# Designing an antibody Fv against a HicB-like antitoxin

The target is a HicB-like antitoxin domain-containing protein from Bacillota.

Target sequence: MKIGYYAIFDYNEYDEKEEAYGISISFPDIPECISCARSEEEGLLMAQEALKLNTLTMQVYELPKMTPLKDINLKDNEKAFFISYNTEDIDLSEFTFYDDEGNVIFLQRK

Starting Fv, with VH and VL each numbered sequentially: VH: QVQLKESGPGILQPSQTLSLTCSFSGFPPFFPAMIISWIRQPSGKGLEWLAHILLAGFKYYNPSLKSRLKISKDTSNNQVFLKITSVDTADTATYYCVQSPFDYWGQGTSVTVSS VL: DIVLTQSPGSLAVSLGQRATISCRASESVTSSGTSYVHWYQQKPGQPPKLLIYRSSYRASGIPDRFSGSGSRTDFTLTINPVEADDVATYYCQQVKKKPLTFGAGTKLEIK

Co-folded model of the target and the binder:
Amino acid sequence: MKIGYYAIFDYNEYDEKEEAYGISISFPDIPECISCARSEEEGLLMAQEALKLNTLTMQVYELPKMTPLKDINLKDNEKAFFISYNTEDIDLSEFTFYDDEGNVIFLQRK
Amino acid sequence: QVQLKESGPGILQPSQTLSLTCSFSGFPPFFPAMIISWIRQPSGKGLEWLAHILLAGFKYYNPSLKSRLKISKDTSNNQVFLKITSVDTADTATYYCVQSPFDYWGQGTSVTVSS
Amino acid sequence: DIVLTQSPGSLAVSLGQRATISCRASESVTSSGTSYVHWYQQKPGQPPKLLIYRSSYRASGIPDRFSGSGSRTDFTLTINPVEADDVATYYCQQVKKKPLTFGAGTKLEIK
């Protein structure tokens, strides 16, 4: 199954207070899904990982409707990218953790 | 096991800086996209979101308190920090760290600013 | 900031009856058909515990007597039937727009 949404890359100016320069990443259809990057190339990877993390436990009926690009209002410093992954390509070992006793800890909403 | 644990000074005086630590463990390897938030609750009152940090580094502050807040991280030690400068009695609360998107809460640490 | 107004501030309900708690947002918290409102239960001396996420989905381990509904600006948490273990304060939270904000809470008591 393919899961896909547009991400907004906000190309921020250097923030002297945070001593940071980078790209803020958000998903209009999944407000809790956010990320950041130092470059556009890194950003595409970080956006995909954030999307996976935030949709991993959703049932199909929980998935938000995708907003088409034409309905997304971009500011001058913003770009939109379509971010997607295939649920069949998920390596569950990346989401599995072990406690000190060797028991499997699964990632899920409590 | 997945755990978050807050630590702080317990008691401090007005004008001092409150320093809080969130120590966490048991989370899966996707830590760059994980978010640690600080939320506080005065005794018998409601909840106030203070700040959050992505473990990849990006930060956001509640605008009403932004001038007094600094959030930071030490990913090698699985810790997130919050500083609140120039405290007064209104900052007396239980402080929680919270992991998103999986909604794990620490037990909270009580902070009293006494005059 | 999105303001969440909860009502009532407190209520007393007999065991076995229905409790209904309202949360109204100052602007829509719905995007693409999904409502970004969560409900928490908090007992004294404990952190908040997630009950309902995205308006209507029960968190893991939450019994089906807890349900949520609503969209846009008007949201409801329903507890039916109320049990003694449900004595707590209940908070709604919106997560659509930063800063993240909570309702002031509704205290549930048993008559």

Every complex here is a computer model, and every binding outcome is a prediction drawn from those models rather than a measurement.

## CDR-H1 and the light-chain loops

Round 1 tests VH M34G in CDR-H1, where the methionine only grazes target Leu53 and Leu107. The variant ranks far worse than the starting design, which remains the reference. No reliable binding pose emerges. Since the methionine contributes little direct contact, it probably supports the loop from within, a job that flexible glycine cannot do.

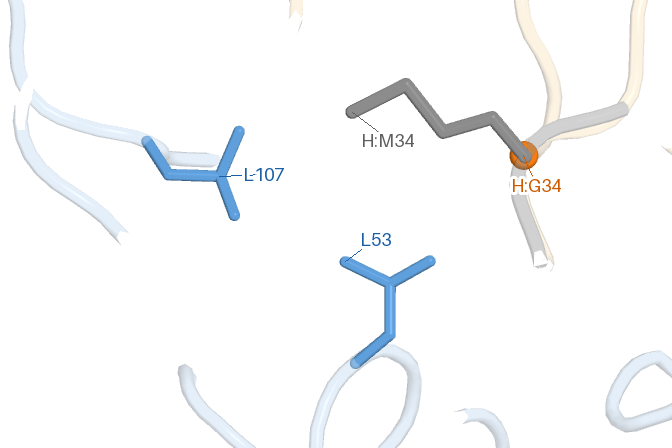
VH M34G laid onto the earlier pose near target Leu53 and Leu107, with the old side chain gray, the new residue orange and the target blue. In every panel, a dashed line is a polar contact in that particular model; the discussion ignores those that don't recur across predictions.

Round 2 makes the swap VH P29F at a proline with no consistent target contact. Computed binding goes down sharply, and again the model cannot place the Fv with confidence. Lost contacts do not explain this; the loop may miss proline's backbone restraint or accommodate phenylalanine poorly.

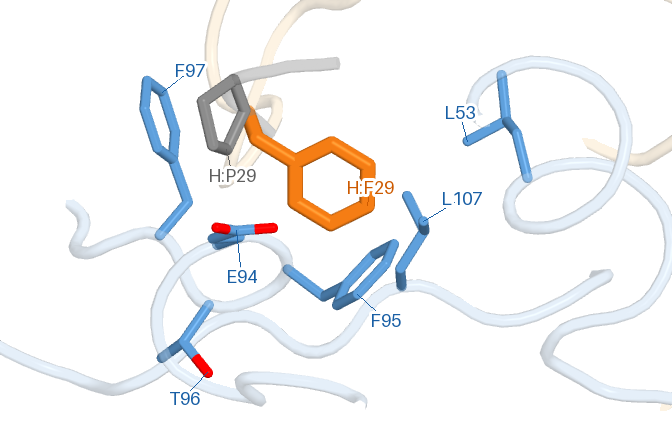
VH P29F laid onto the earlier pose, with target Leu53, Glu94, Phe95, Thr96, Phe97 and Leu107.

Round 3 pairs VH F30L with VL K96Y. VH Phe30 rests against target Glu94, while VL Lys96, in CDR-L3, brushes target Pro31. The result is a large predicted gain, and this design becomes the reference. VH Leu30 finds no stable partner, but VL Tyr96 packs against Pro31, and VH Phe31 gains contact with target Glu49. Aromatic rings stack well on proline, which makes the tyrosine a plausible contributor, although neither swap is tested alone.

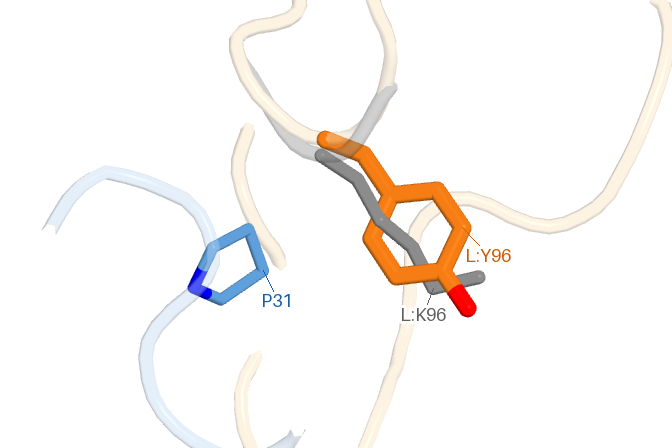
VL K96Y beside target Pro31.

Round 4 combines VH P28T, VH P32S and VL Y57L. The prolines lie against target Phe97 and Met46, respectively. VL Tyr57 contacts target Tyr61 and Glu62 and hydrogen-bonds to the Tyr61 backbone. This combination ranks far worse. VH Thr28 makes a backbone hydrogen bond with target Thr96, and VH Ser32 bonds to target Glu49. VL Leu57 keeps the packing but has no hydroxyl for the backbone bond. The new polar contacts may not repay that loss and the reduced nonpolar contact in CDR-H1.

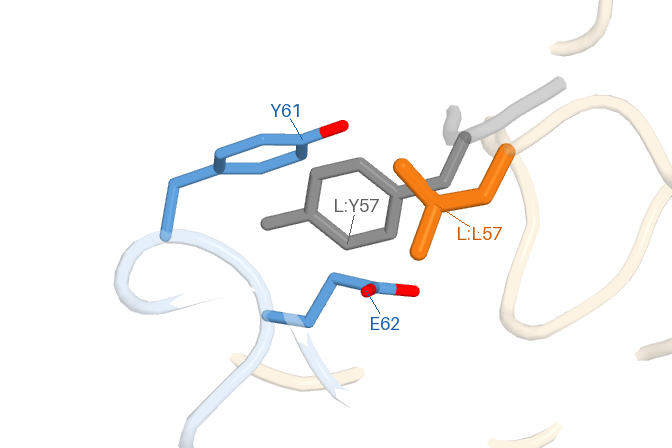
VL Y57L with target Tyr61 and Glu62.

## CDR-H2 and the polar contacts of VL

Round 5 tries VH F58A in CDR-H2, where the ring spreads across target Glu13, Gly22, Ile23, Ser24 and Cys36. The swap is predicted to be helpful and joins the reference. VH Ala58 touches only Cys36, while VH Tyr60 now settles against target Ile34. A smaller residue may let the loop seat more comfortably, so more contact at one position need not mean a better interface.

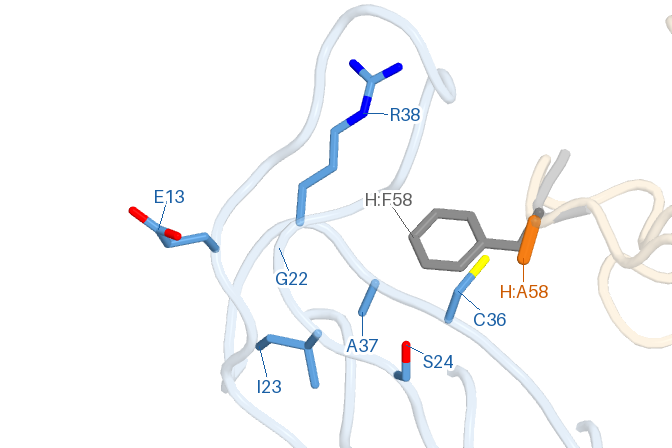
VH F58A with target Glu13, Gly22, Ile23, Ser24, Cys36, Ala37 and Arg38.

Round 6 introduces VL S31T and VL R54S. The serine skims target Pro28. The arginine lies against target Met58 and forms a salt bridge with target Glu62, though it also sits near the like-charged target Arg109. The pair is predicted to impair binding severely, leaving no dependable pose. Losing arginine's reach and charge near an acidic surface is a likely cause, but the threonine may contribute.

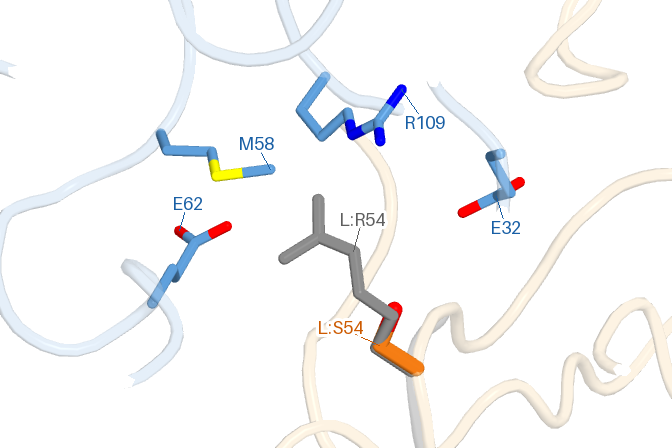
VL R54S laid onto the earlier pose, with target Glu32, Met58, Glu62 and Arg109.

Round 7 adds VH F31L to two reversions, VH A58F and VL Y96K. In the reference, VH Phe31 contacts target Glu49, Leu53 and Phe95, VH Ala58 meets target Cys36, and VL Tyr96 covers target Pro31. A large predicted loss follows. VH Leu31 no longer reaches Glu49, and VL Lys96 makes only faint contact with Pro31. The ring returns at VH 58, and VH Tyr60 leaves target Ile34. This fits rounds 3 and 5, but leaves the effect of F31L itself unknown.

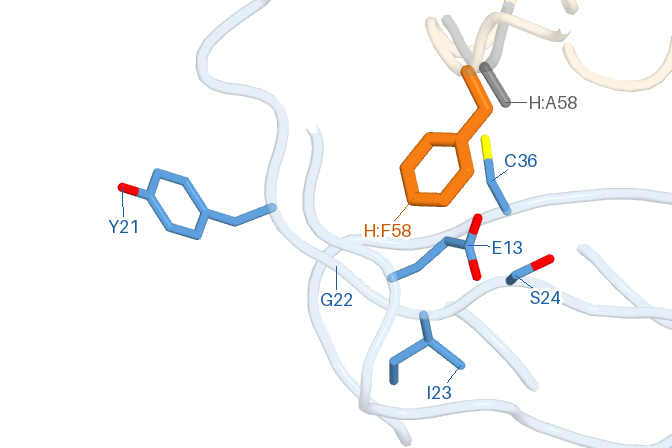
VH A58F with target Glu13, Tyr21, Gly22, Ile23, Ser24 and Cys36.

Round 8 examines VL H38F, replacing a histidine that hydrogen-bonds to target Glu32. Computed binding stays about level, and the histidine is retained. VL Phe38 only brushes target Glu32 and Arg109, while VL Arg54 moves its salt bridge from target Glu62 to Glu32. The arginine may compensate by giving that carboxylate a new partner.

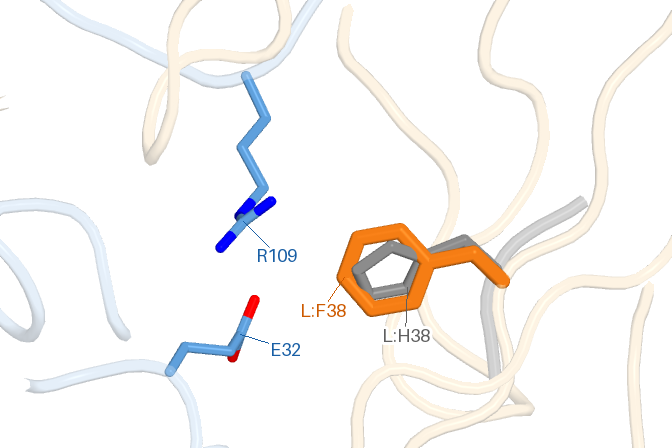
VL H38F near target Glu32 and Arg109.

Round 9 brings together VH L54F, VH A56L and VL T34N. VH Leu54 lies along target Ile34, Ser35 and Cys36, VH Ala56 just reaches Cys36, and VL Thr34 rests on target Pro64. The design ranks far below the reference. VH Phe54 keeps the same partners, VH Leu56 reaches target Tyr21, Cys36 and Met46, and VL Asn34 bonds to the target Glu62 backbone. However, VH Tyr60 loses target Ile34, and VL Ser32 loses its backbone bond with target Lys65. Extra bulk in CDR-H2 may unsettle the fit.

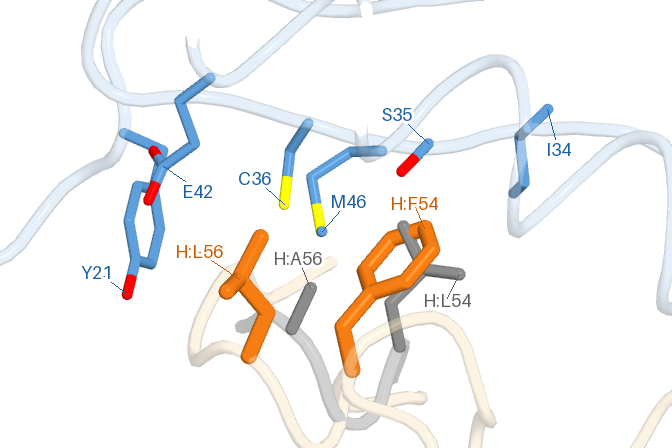
VH L54F and A56L with target Tyr21, Ile34, Ser35, Cys36, Glu42 and Met46.

Round 10 tests VH P29R with VL S32K. The proline now sits at the edge of target Glu94, and the serine hydrogen-bonds to target Asp29 and the Lys65 backbone. Together the swaps are predicted to be harmless, but neither is kept. VH Arg29 forms a salt bridge with Glu94, whereas VL Lys32 trades the serine's bonds for contact with target Thr67. A gain and a loss may cancel, or both may be small.

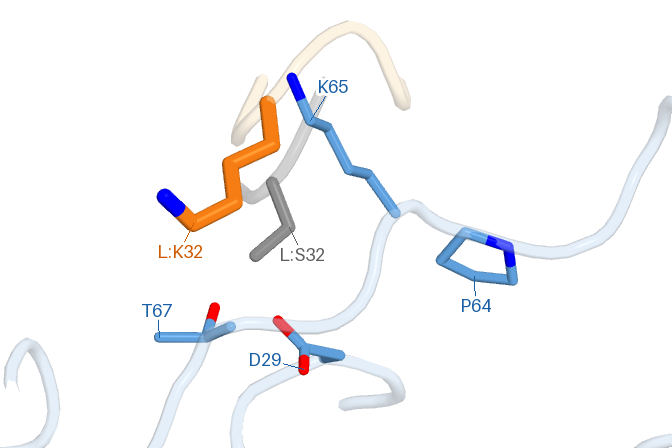
VL S32K with target Asp29, Pro64, Lys65 and Thr67.

## The VH loops around the target's Met46–Asn54 helix

Round 11 changes three CDR-H1 residues with VH P28S, P32L and M34I. The prolines contact target Phe97 and Met46, respectively, and the methionine grazes target Leu53. Computed binding goes up, and all three swaps enter the reference. VH Ser28 has no lasting contact, while VH Leu32 and Ile34 keep their predecessors' partners. The pose shifts: VH Pro29 packs against target Glu94 and Phe95, VH Gln3 meets target Tyr98, and VH Phe31 leaves Leu53 and Phe95. The benefit may come from reseating the whole loop, and no single swap can claim it.

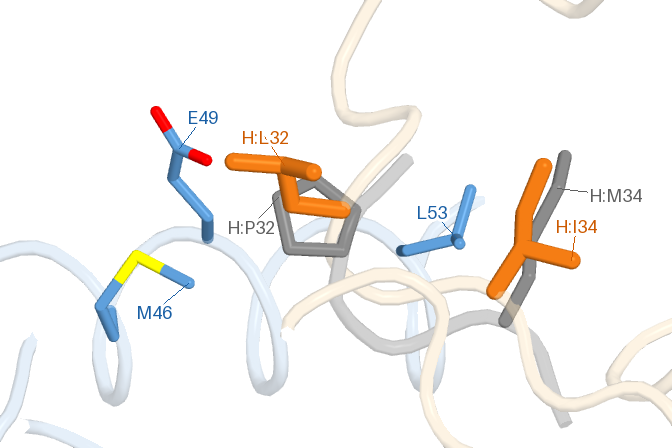
VH P32L and M34I with target Met46, Glu49 and Leu53.

Round 12 couples VH A56L with VL Y36L. The alanine lightly touches target Tyr21, Cys36 and Met46. The tyrosine packs against target Pro31 and hydrogen-bonds to the target Asp29 backbone. The pair is predicted to be very harmful. VL Leu36 keeps Pro31 but loses the bond. VH Leu56 makes a backbone bond with Tyr21 and presses on Cys36 and Met46, while VH Leu32 loses Met46. The two VH leucines may compete for space, though the missing hydroxyl could matter as much.

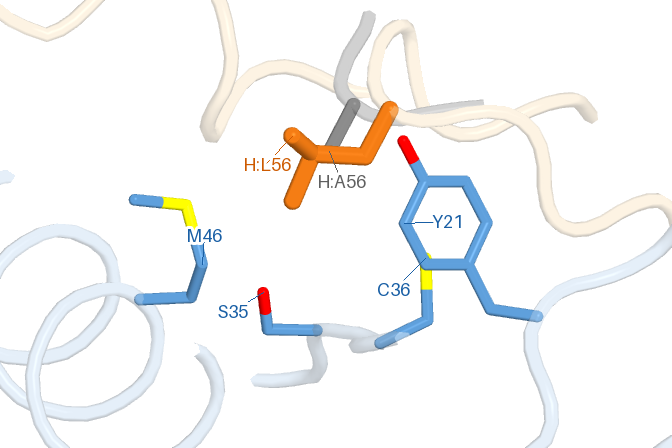
VH A56L with target Tyr21, Ser35, Cys36 and Met46.

Round 13 tries VH P29M, with the proline now seated against target Glu94 and Phe95. The variant ranks far worse. Methionine holds no contact, and neighboring VH Leu30 loses target Glu49 and Lys52. Proline probably helps shape this loop. Arginine may have offset its absence with a salt bridge in round 10, which neither methionine nor phenylalanine can form.

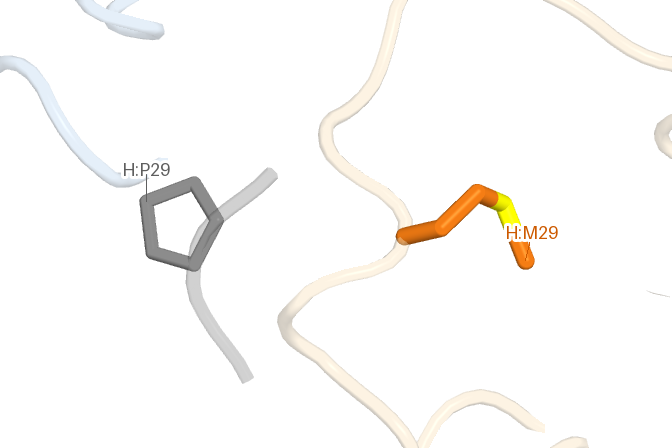
VH P29M, with the old binder laid onto the new pose and no target residue close enough to draw.

Round 14 makes the swaps VH L30Y and VH Y60W. The leucine lies among target Glu49, Lys52, Leu53 and Phe95, and the tyrosine rests on target Ile34. The ranking hardly moves, so the reference stands. VH Tyr30 keeps those partners and adds target Ile90, while VH Trp60 stays on Ile34. Both sites seem to have room for larger rings, without a net benefit.

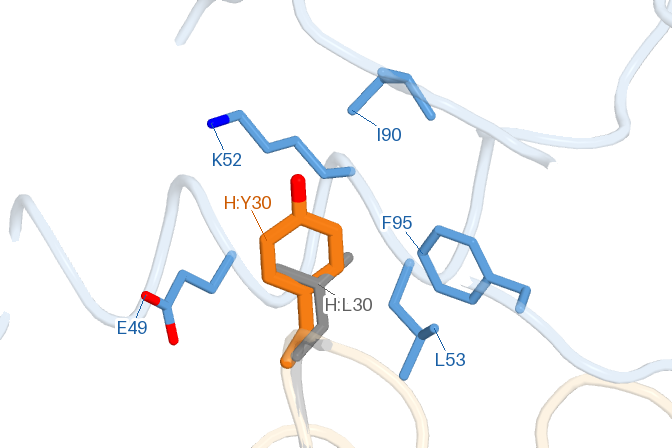
VH L30Y among target Glu49, Lys52, Leu53, Ile90 and Phe95.

Round 15 combines VH P101L, VL T34M and VL H38Y. The CDR-H3 proline packs against target Leu53 and Asn54, the threonine skims target Pro64, and the histidine bonds to target Glu32. Computed binding falls steeply. VH Leu101 keeps the same partners, VL Met34 extends along target Glu62 to Pro64, and VL Tyr38 bonds to target Glu32 and Arg109. Yet the pose shifts, pulling VH Pro29 and Gln3 off the target. The larger side chains may displace the Fv, though their separate effects are unresolved.

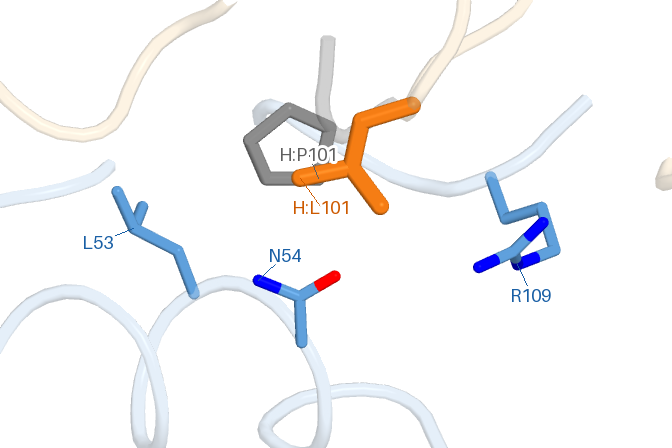
VH P101L with target Leu53, Asn54 and Arg109.

## The whole interface

The best design comes from round 11 and ranks far better than the start, with a confidently modeled interface. It carries VH P28S, F30L, P32L, M34I and F58A, plus VL K96Y.

Final sequence: VH: QVQLKESGPGILQPSQTLSLTCSFSGFSPLFLAIIISWIRQPSGKGLEWLAHILLAGAKYYNPSLKSRLKISKDTSNNQVFLKITSVDTADTATYYCVQSPFDYWGQGTSVTVSS VL: DIVLTQSPGSLAVSLGQRATISCRASESVTSSGTSYVHWYQQKPGQPPKLLIYRSSYRASGIPDRFSGSGSRTDFTLTINPVEADDVATYYCQQVYKKPLTFGAGTKLEIK

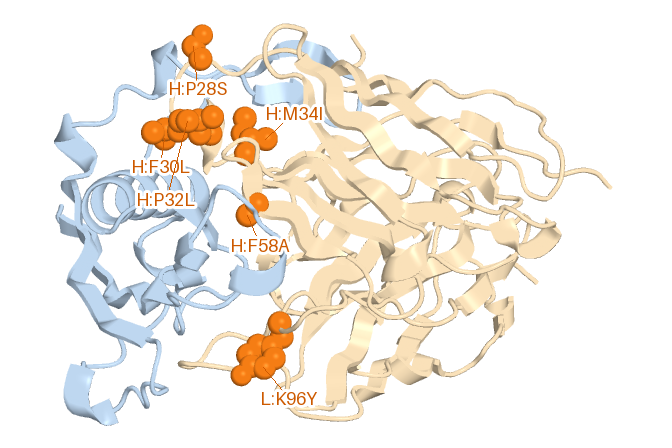
The final complex, with the target pale blue, the binder pale orange and side chains that differ from the start as orange spheres.

The predictions favor largely nonpolar VH contacts along the target's Met46–Asn54 helix and nearby Phe95 and Phe97, supplied by VH Pro29, Leu30, Leu32, Ala33, Pro101 and Phe102. Behind these, VH 34 appears to need a hydrophobic side chain such as methionine or isoleucine. Against the target's Ile34–Cys36 strand, the favored arrangement is VH Ile35, Leu54 and an aromatic at VH 60, with small residues at VH 58 and, less certainly, VH 56.

On the VL side, the models favor tyrosines at 36 and 96 against target Pro31, and at 57 against target Tyr61 and Glu62. Polar and basic partners suit the target's acidic residues: VL Ser32 for Asp29, VL His38 for Glu32, VL Tyr53 for Glu62 and VL Lys49 for Asp100. The serine and histidine appear replaceable.

The predictions argue against glycine at VH 34, phenylalanine or methionine at VH 29, and added bulk in the VH 54–58 turn. Removing VL Tyr36, Arg54 or Tyr57 also looks risky, although each is tested only alongside other swaps. Above all, they favor side chains that keep the loops well seated over those that merely add contacts.